Side-chain substitutions in a minibinder against a Ferroplasma acidiphilum protein

The surface covered by the binder comprised a helix face, an exposed strand edge and neighbouring loops, with hydrophobic side chains lying between them. It belonged to the four-carbon acid sugar kinase nucleotide binding domain-containing protein of Ferroplasma acidiphilum. All structures and binding outcomes were predictions from a modelled interface, not measurements.

Target sequence: MDKIGIIIGSLTVITEKQVEYLKRTLRSDSLNIKNCPEIKLFYLQETDFSTVKDMGFISLLMECNALIMSGGETAFCVLNTSGFNYLESEEQILPLISTGTVHGGMLDGKRYVIKGGSLGDDDIYIKLIQHLSINTM

Starting minibinder, of 80 residues: MKALHVLFEGKGRAYILSVEISSKEDVKEAKKKIEDYLSKGYRPHSPASSRELSDDVKESIEKEILPLLKKHNPEIDDFN

Co-folded model of the target and the binder:
């Protein structure tokens, strides 16, 4: 089964509610996905950008098949540090959210989602996980 | 590092423009690069900036760049 990494660069009140909703949904097995992915949360709020630029951290992300990057500067720094060339983008599913496939660098071939920290309803991570699961099947 | 980042999406691809910003002159150069992407039909997403930017540089970005991005994507409200 797929492993989805969720990178949270800012733990705001909005993001906190979204993460809590996700955790409740996972505990109740309510994703409605036949082959439920393994979800790995990375909290970077206490970490400055030197940690995001740490190649050890990027190596941990290489273990994931797909990445949901929450927070604009964090997402862009992760991708830039990985040495990516470009993103193959999908048709937009939600305003100001980009999804698709990473090309080049250490994260080559991985699915990506870039989400602004304040964007989306409480269930946004569920919707994004479901999106990634459908398009990888 | 003192940077401005903007994602541009179109033609089945997305690119991240990352520009090192130390002065108001760098903001003008970033604006030219942003205008180049916009002229090619790419749609911008909300910009992100380093927390290390000086107040006068941040103000220049807010006056020169953010309105330009909002014009090309009205869903943009503020920095990402």
């Amino acid at each position: 089964m797929d492993k989805i990494g969720i990178i949270i660069g800012s733990l705001t009140v909005i993001t906190e509610k979204q993460v809590e909703y996700l955790k409740r949904t996972l505990r109740s097995d309510s994703l409605n996905i036949k082959n439920c992915p393994e979800i790995k949360l990375f909290y970077l709020q206490e970490t400055d950008f030197s940690t995001v630029k740490d190649m050890g951290f990027i190596s941990l992300l290489m273990e994931c098949n797909a990445l949901i990057m929450s927070g604009g500067e964090t997402a862009f720094c992760v991708l830039n540090t990985s040495g990516f060339n470009y993103l193959e983008s999908e048709e937009q599913i939600l305003p100001l959210i980009s999804t698709g496939t990473v090309h080049g660098g250490m994260l080559d071939g991985k699915r990506y989602v870039i989400k602004g920290g304040s964007l989306g309803d409480d269930d946004i991570y569920i919707k994004l996980i479901q999106h990634l699961s459908i398009n990888t099947m | 590092m003192k940077a401005l980042h903007v994602l541009f999406e179109g033609k089945g691809r997305a690119y991240i423009l990352s520009v090192e910003i130390s002065s108001k002159e760098d903001v003008k150069e970033a604006k030219k690069k942003i205008e180049d992407y916009l002229s090619k039909g790419y749609r911008p997403h909300s910009p992100a900036s380093s927390r290390e930017l000086s107040d006068d540089v941040k103000e220049s970005i807010e006056k020169e760049i953010l309105p330009l991005l909002k014009k090309h994507n009205p869903e943009i409200d503020d920095f990402n």

In the starting model, binder G12 and A14 formed backbone hydrogen bonds with target S89 and L87 along the strand edge. Binder H5, L7, I16 and A48 gathered around F76 on the target helix, while binder H45 lay against target L96, I97 and S98. Each variant made one substitution in the best design so far and was compared with it.

Given N80Q, at the binder's C-terminus, the model expected improved binding. The asparagine had only grazed target G72, G116 and G117, whereas glutamine hydrogen-bonded to the backbone of G72 and rested against G116. Its extra methylene probably brought the amide within reach of this glycine-rich surface. The substitution was carried forward.

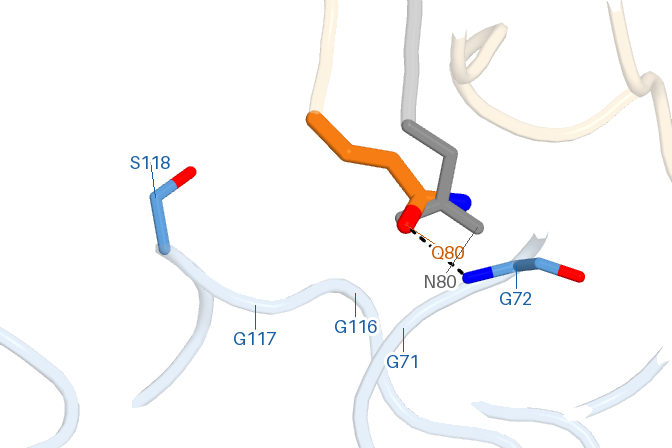
N80Q, with the old side chain in gray, the new in orange, and target G71, G72, G116, G117 and S118 in blue. Dashes in these pictures mark polar contacts in a single prediction; the text goes by what most predictions agree on, which may be fewer bonds.

The next change was H45V, in the binder's third strand, and its predicted effect was a looser hold. Histidine had hydrogen-bonded to the backbone of target L96 and contacted L96, I97 and S98. Valine, shorter and nonpolar, kept only the packing with L96, and a new bond from binder Q80 to the target S118 backbone evidently did not compensate.

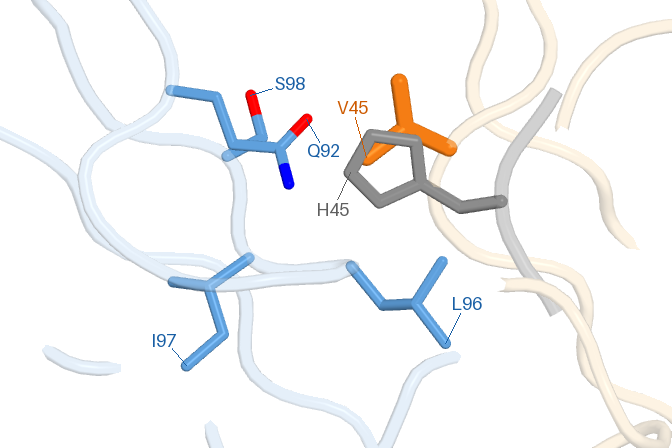
H45V beside target Q92, L96, I97 and S98.

When F8E was introduced into the first strand, the computed verdict was severe impairment. Phenylalanine had made no lasting target contact, yet the variant could not be placed reliably on the target. A charge here may have disturbed the binder's own hydrophobic packing.

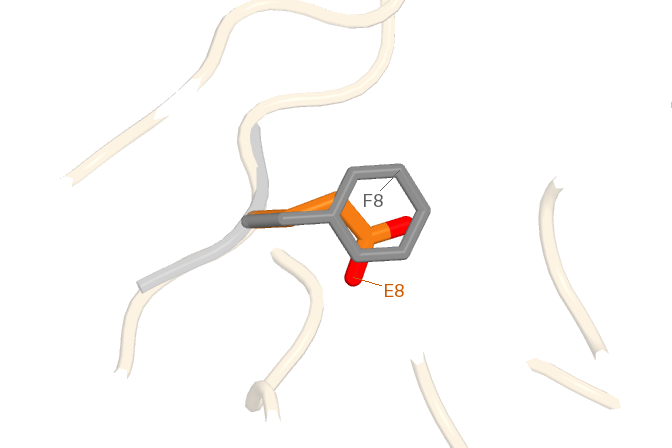
F8E, with no target residue near enough to draw.

With G12A, in the loop before the second strand, the modelled complex seemed more loosely bound. The backbone bond to target S89 survived, but binder L7 lost contact with target I114, and binder A14 its packing with target L87. Glycine may have permitted a turn geometry that seated both flanking strands.

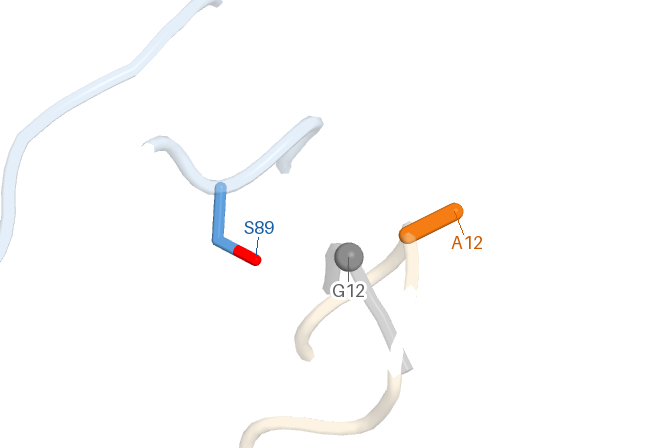
G12A beside target S89.

Taken on its own, A14M in the second strand appeared to disfavor predicted binding. Methionine preserved alanine's backbone bond and packing with target L87 and also reached S89. Although hydrogen bonds formed elsewhere, binder H5, L7 and E9 lost contacts with target E73, I114 and S98, respectively, suggesting that the added bulk displaced the first strand.

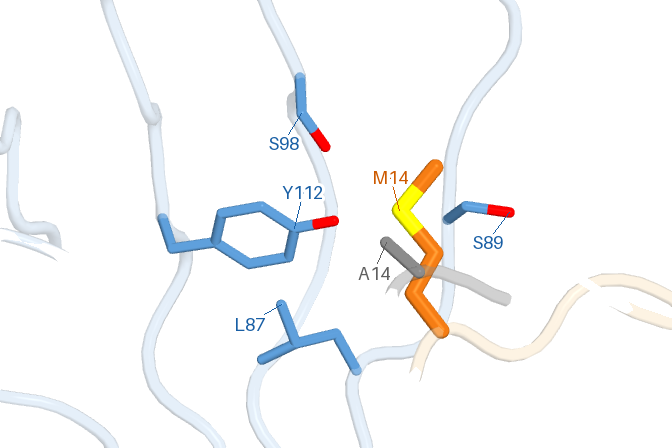
A14M among target L87, S89, S98 and Y112.

L7Q, in the first strand, was read as a loss for predicted binding. Leucine had lain against target S98 and I114; glutamine instead touched F76 and hydrogen-bonded to S98, while binder E9 lost its own bond to that serine. Despite gains at binder G12 and Q80, an amide seemed a poor fit for this largely hydrophobic patch.

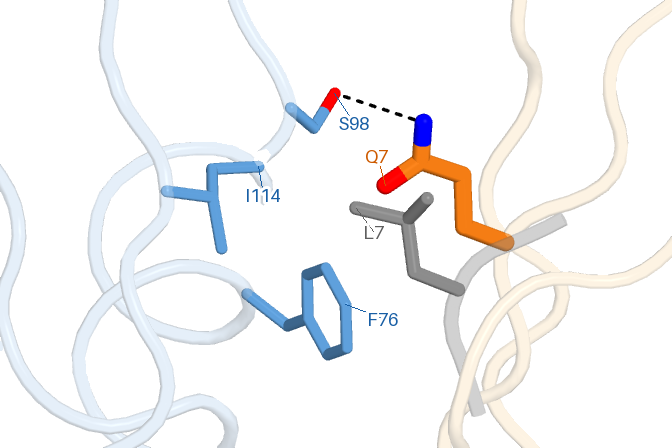
L7Q with target F76, S98 and I114.

Given E75Y, in a loop near the binder's C-terminus, the model expected greatly diminished binding. Both side chains leaned on target P95 and L96, but only glutamate hydrogen-bonded to Q92. Losing that bond, together with the contact between binder L7 and target I114, plausibly contributed to the decline.

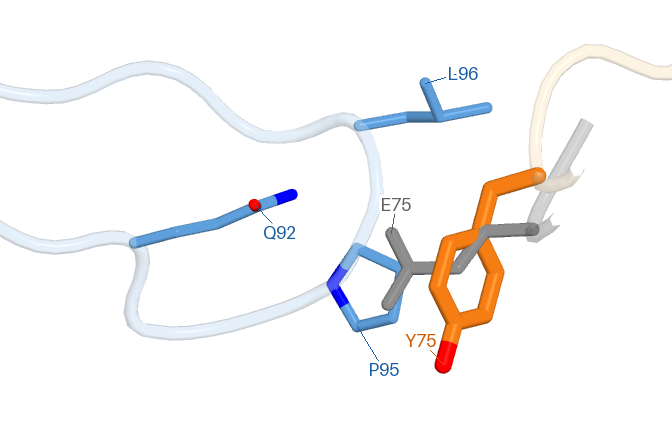
E75Y beside target Q92, P95 and L96.

The change H5F, in the first strand, tightened the predicted hold on the target. Phenylalanine retained histidine's contacts with target E73 and F76 and added G72. A more hydrophobic side chain probably suited this helix face, where a glycine left room beside an aromatic ring. H5F joined N80Q in the best design so far.

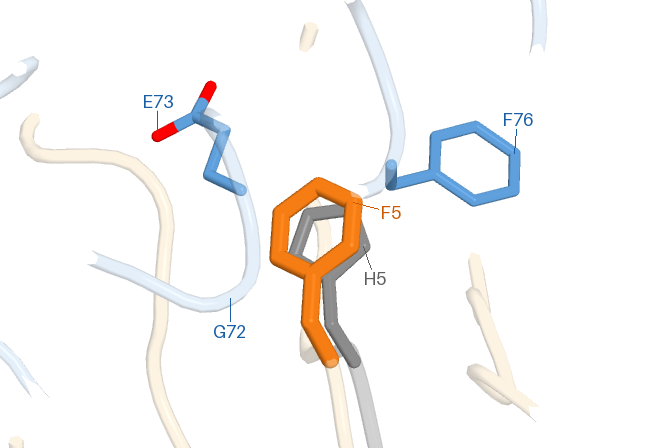
H5F against target G72, E73 and F76.

When F8E was introduced into this updated design, the predicted verdict was again severe impairment. The phenylalanine still lacked a persistent target contact, and the variant again had no dependable placement, consistent with a structural role within the binder.

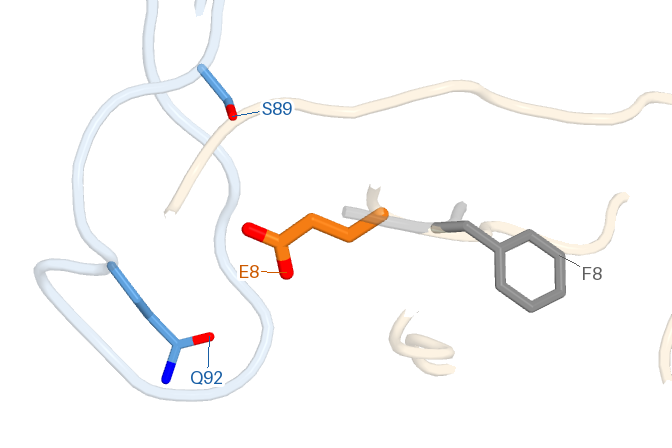
F8E laid onto the earlier design's pose, near target S89 and Q92.

With L4Y, also in the first strand, the modelled complex seemed far more loosely bound. Neither residue engaged the target steadily. Contacts shifted elsewhere: binder E9 and S46 gained hydrogen bonds, while binder R43 and H45 lost theirs to target Q92 and L96. The effect was apparently indirect, perhaps through crowding within the binder.

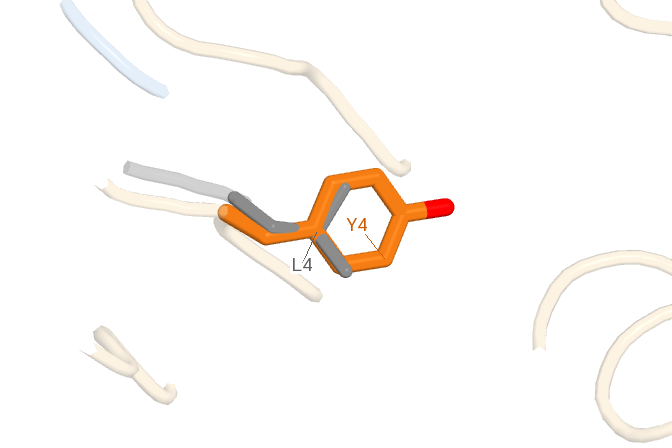
L4Y, with no target residue within drawing range.

By itself, E9L in the first strand appeared to disfavor predicted binding strongly. Glutamate had touched and hydrogen-bonded to target S98, whereas leucine found no stable partner. Neighbouring contacts were both gained and lost, but the simplest inference was that this site needed a polar group to meet the serine.

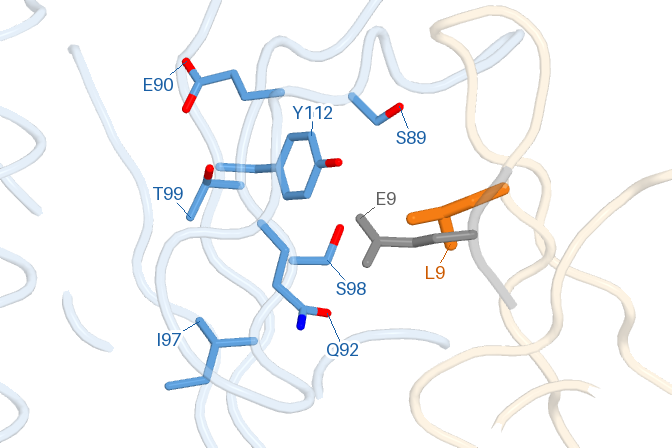
E9L among target residues including S89, Q92, S98 and Y112.

R13M, in the second strand, amounted to a non-event for predicted binding and was not retained. Methionine reproduced arginine's packing against target Y86 and its backbone hydrogen bond to S89, so the positive charge seemed dispensable. New contacts from binder R51 to target G9 and F49 brought no evident net benefit.

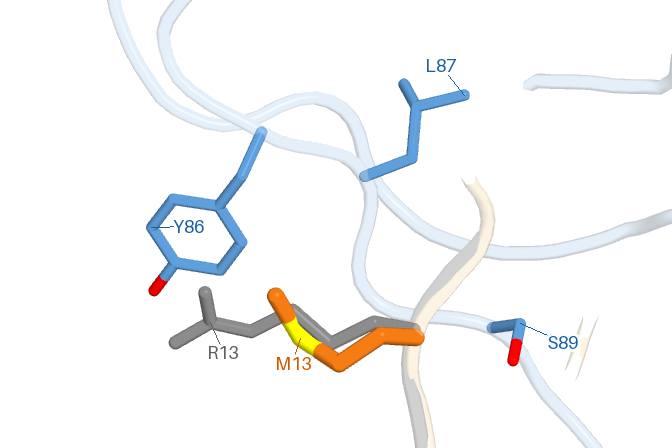
R13M beside target Y86, L87 and S89.

Given H45R, the model expected much weaker binding. Arginine hydrogen-bonded to the backbone of target L94 instead of L96 and, although still touching L96, gave up I97 and S98. Binder L7 also moved from target S98 and I114 to F76. A long, flexible donor apparently could not reproduce the fit of the compact ring.

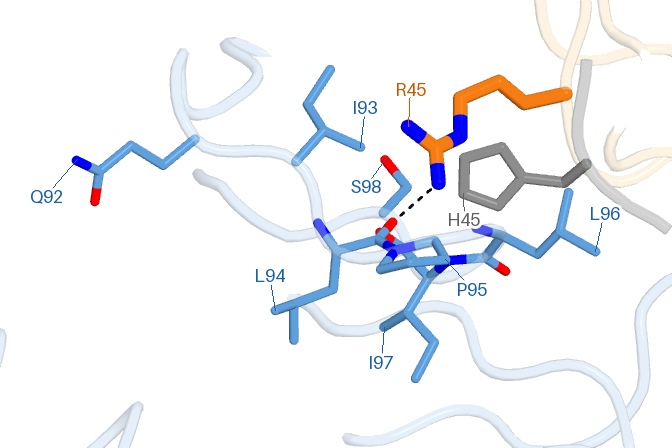
H45R along the target segment from Q92 to S98.

For the change R13G, the predicted hold was far looser. Arginine had rested on target Y86, but the glycine variant yielded no trustworthy pose from which to read contacts. Since methionine had been tolerated, the likely cost was losing a side chain that covered the tyrosine and helped keep the strand ordered.

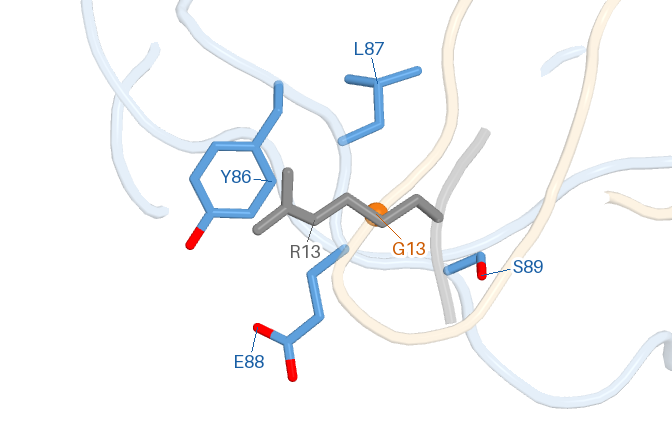
R13G with target Y86, L87, E88 and S89.

When F5L was introduced, the computed verdict was essentially no change, and phenylalanine stayed. Leucine kept the contacts with target E73 and F76 but not G72, while binder E75 gained a bond to target Q92. This suggested that hydrophobic character mattered more than aromaticity at binder position 5.

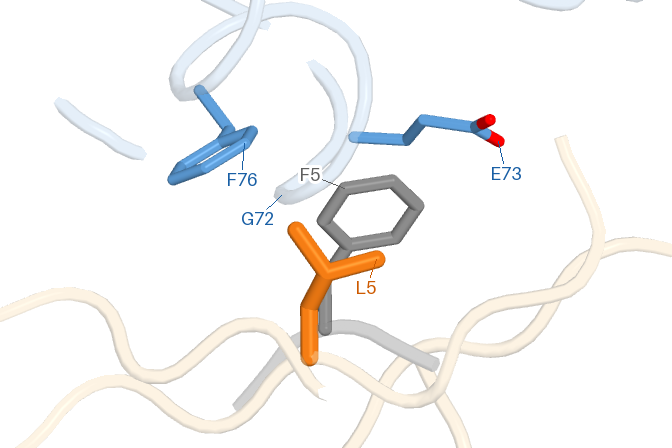
F5L against target G72, E73 and F76.

With S46I, in the third strand, the modelled complex seemed more tightly bound. Serine had scarcely reached target L96, whereas isoleucine nestled among F76, L96, I97 and I114. It probably filled a hydrophobic hollow between the target's helix and strands, outweighing losses such as the contacts of binder F5 with target G72 and E73. S46I was carried forward.

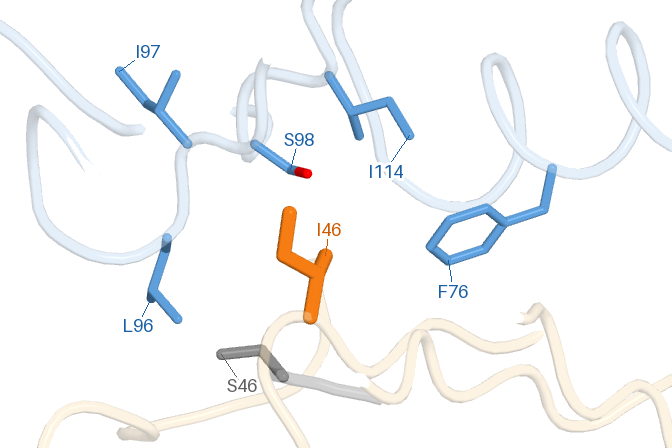
S46I, with the old binder laid onto the new pose, among target F76, L96, I97, S98 and I114.

Taken alone on this background, H45V again appeared to disfavor predicted binding. Histidine had by now been hydrogen-bonding to both target Q92 and the L96 backbone. Valine touched L96 and I97 but made neither bond, so the adjacent isoleucine had apparently not made the histidine redundant.

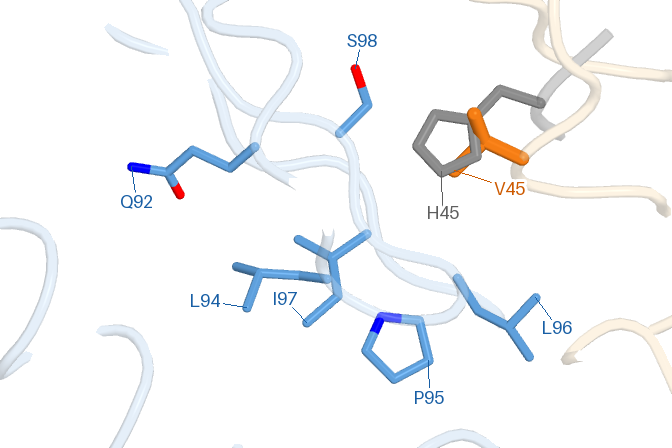
H45V among target residues including Q92, L96, I97 and S98.

S49N, in the third strand, was read as neutral for predicted binding and was not kept. Serine and asparagine each merely brushed target E73, so exchanging one small polar group for another probably altered little.

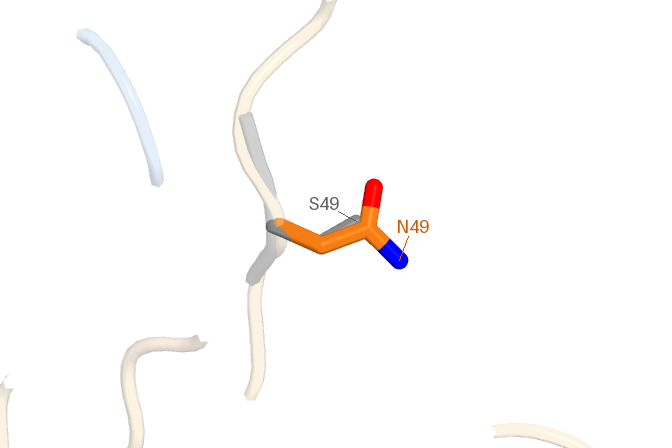
S49N, with no target residue close enough to show.

The best design overall combined H5F, S46I and N80Q. It was predicted to bind far better than the starting design, and its interface was modelled with confidence.

Final sequence: MKALFVLFEGKGRAYILSVEISSKEDVKEAKKKIEDYLSKGYRPHIPASSRELSDDVKESIEKEILPLLKKHNPEIDDFQ

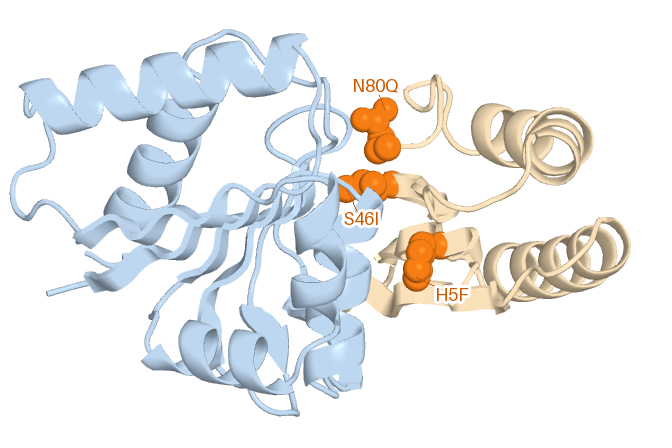
The whole final complex, with the target pale blue, the binder pale orange, and the side chains changed by H5F, S46I and N80Q as orange spheres.

Taken together, the predictions favored hydrophobic cover around target F76, supplied by binder L7, I16 and A48, by phenylalanine or leucine at position 5, and by isoleucine at position 46, which also reached target L96, I97 and I114. Backbone pairing with target L87 and S89 was best served by the small binder residues G12 and A14, with a long side chain at position 13, charged or not, lying over target Y86.

Around this centre, the predictions favored polar side chains of suitable reach: binder E9 for target S98, H45 for target Q92 and the L96 backbone, E75 for target Q92, and Q80 for the target's glycine-rich surface. They disfavored nonpolar or bulkier replacements at binder positions 9, 45 and 75, an amide at 7, added bulk at 12 or 14, and glycine at 13. They also favored preserving binder L4 and F8, where the substitutions tried were very costly even though neither residue held a steady contact with the target.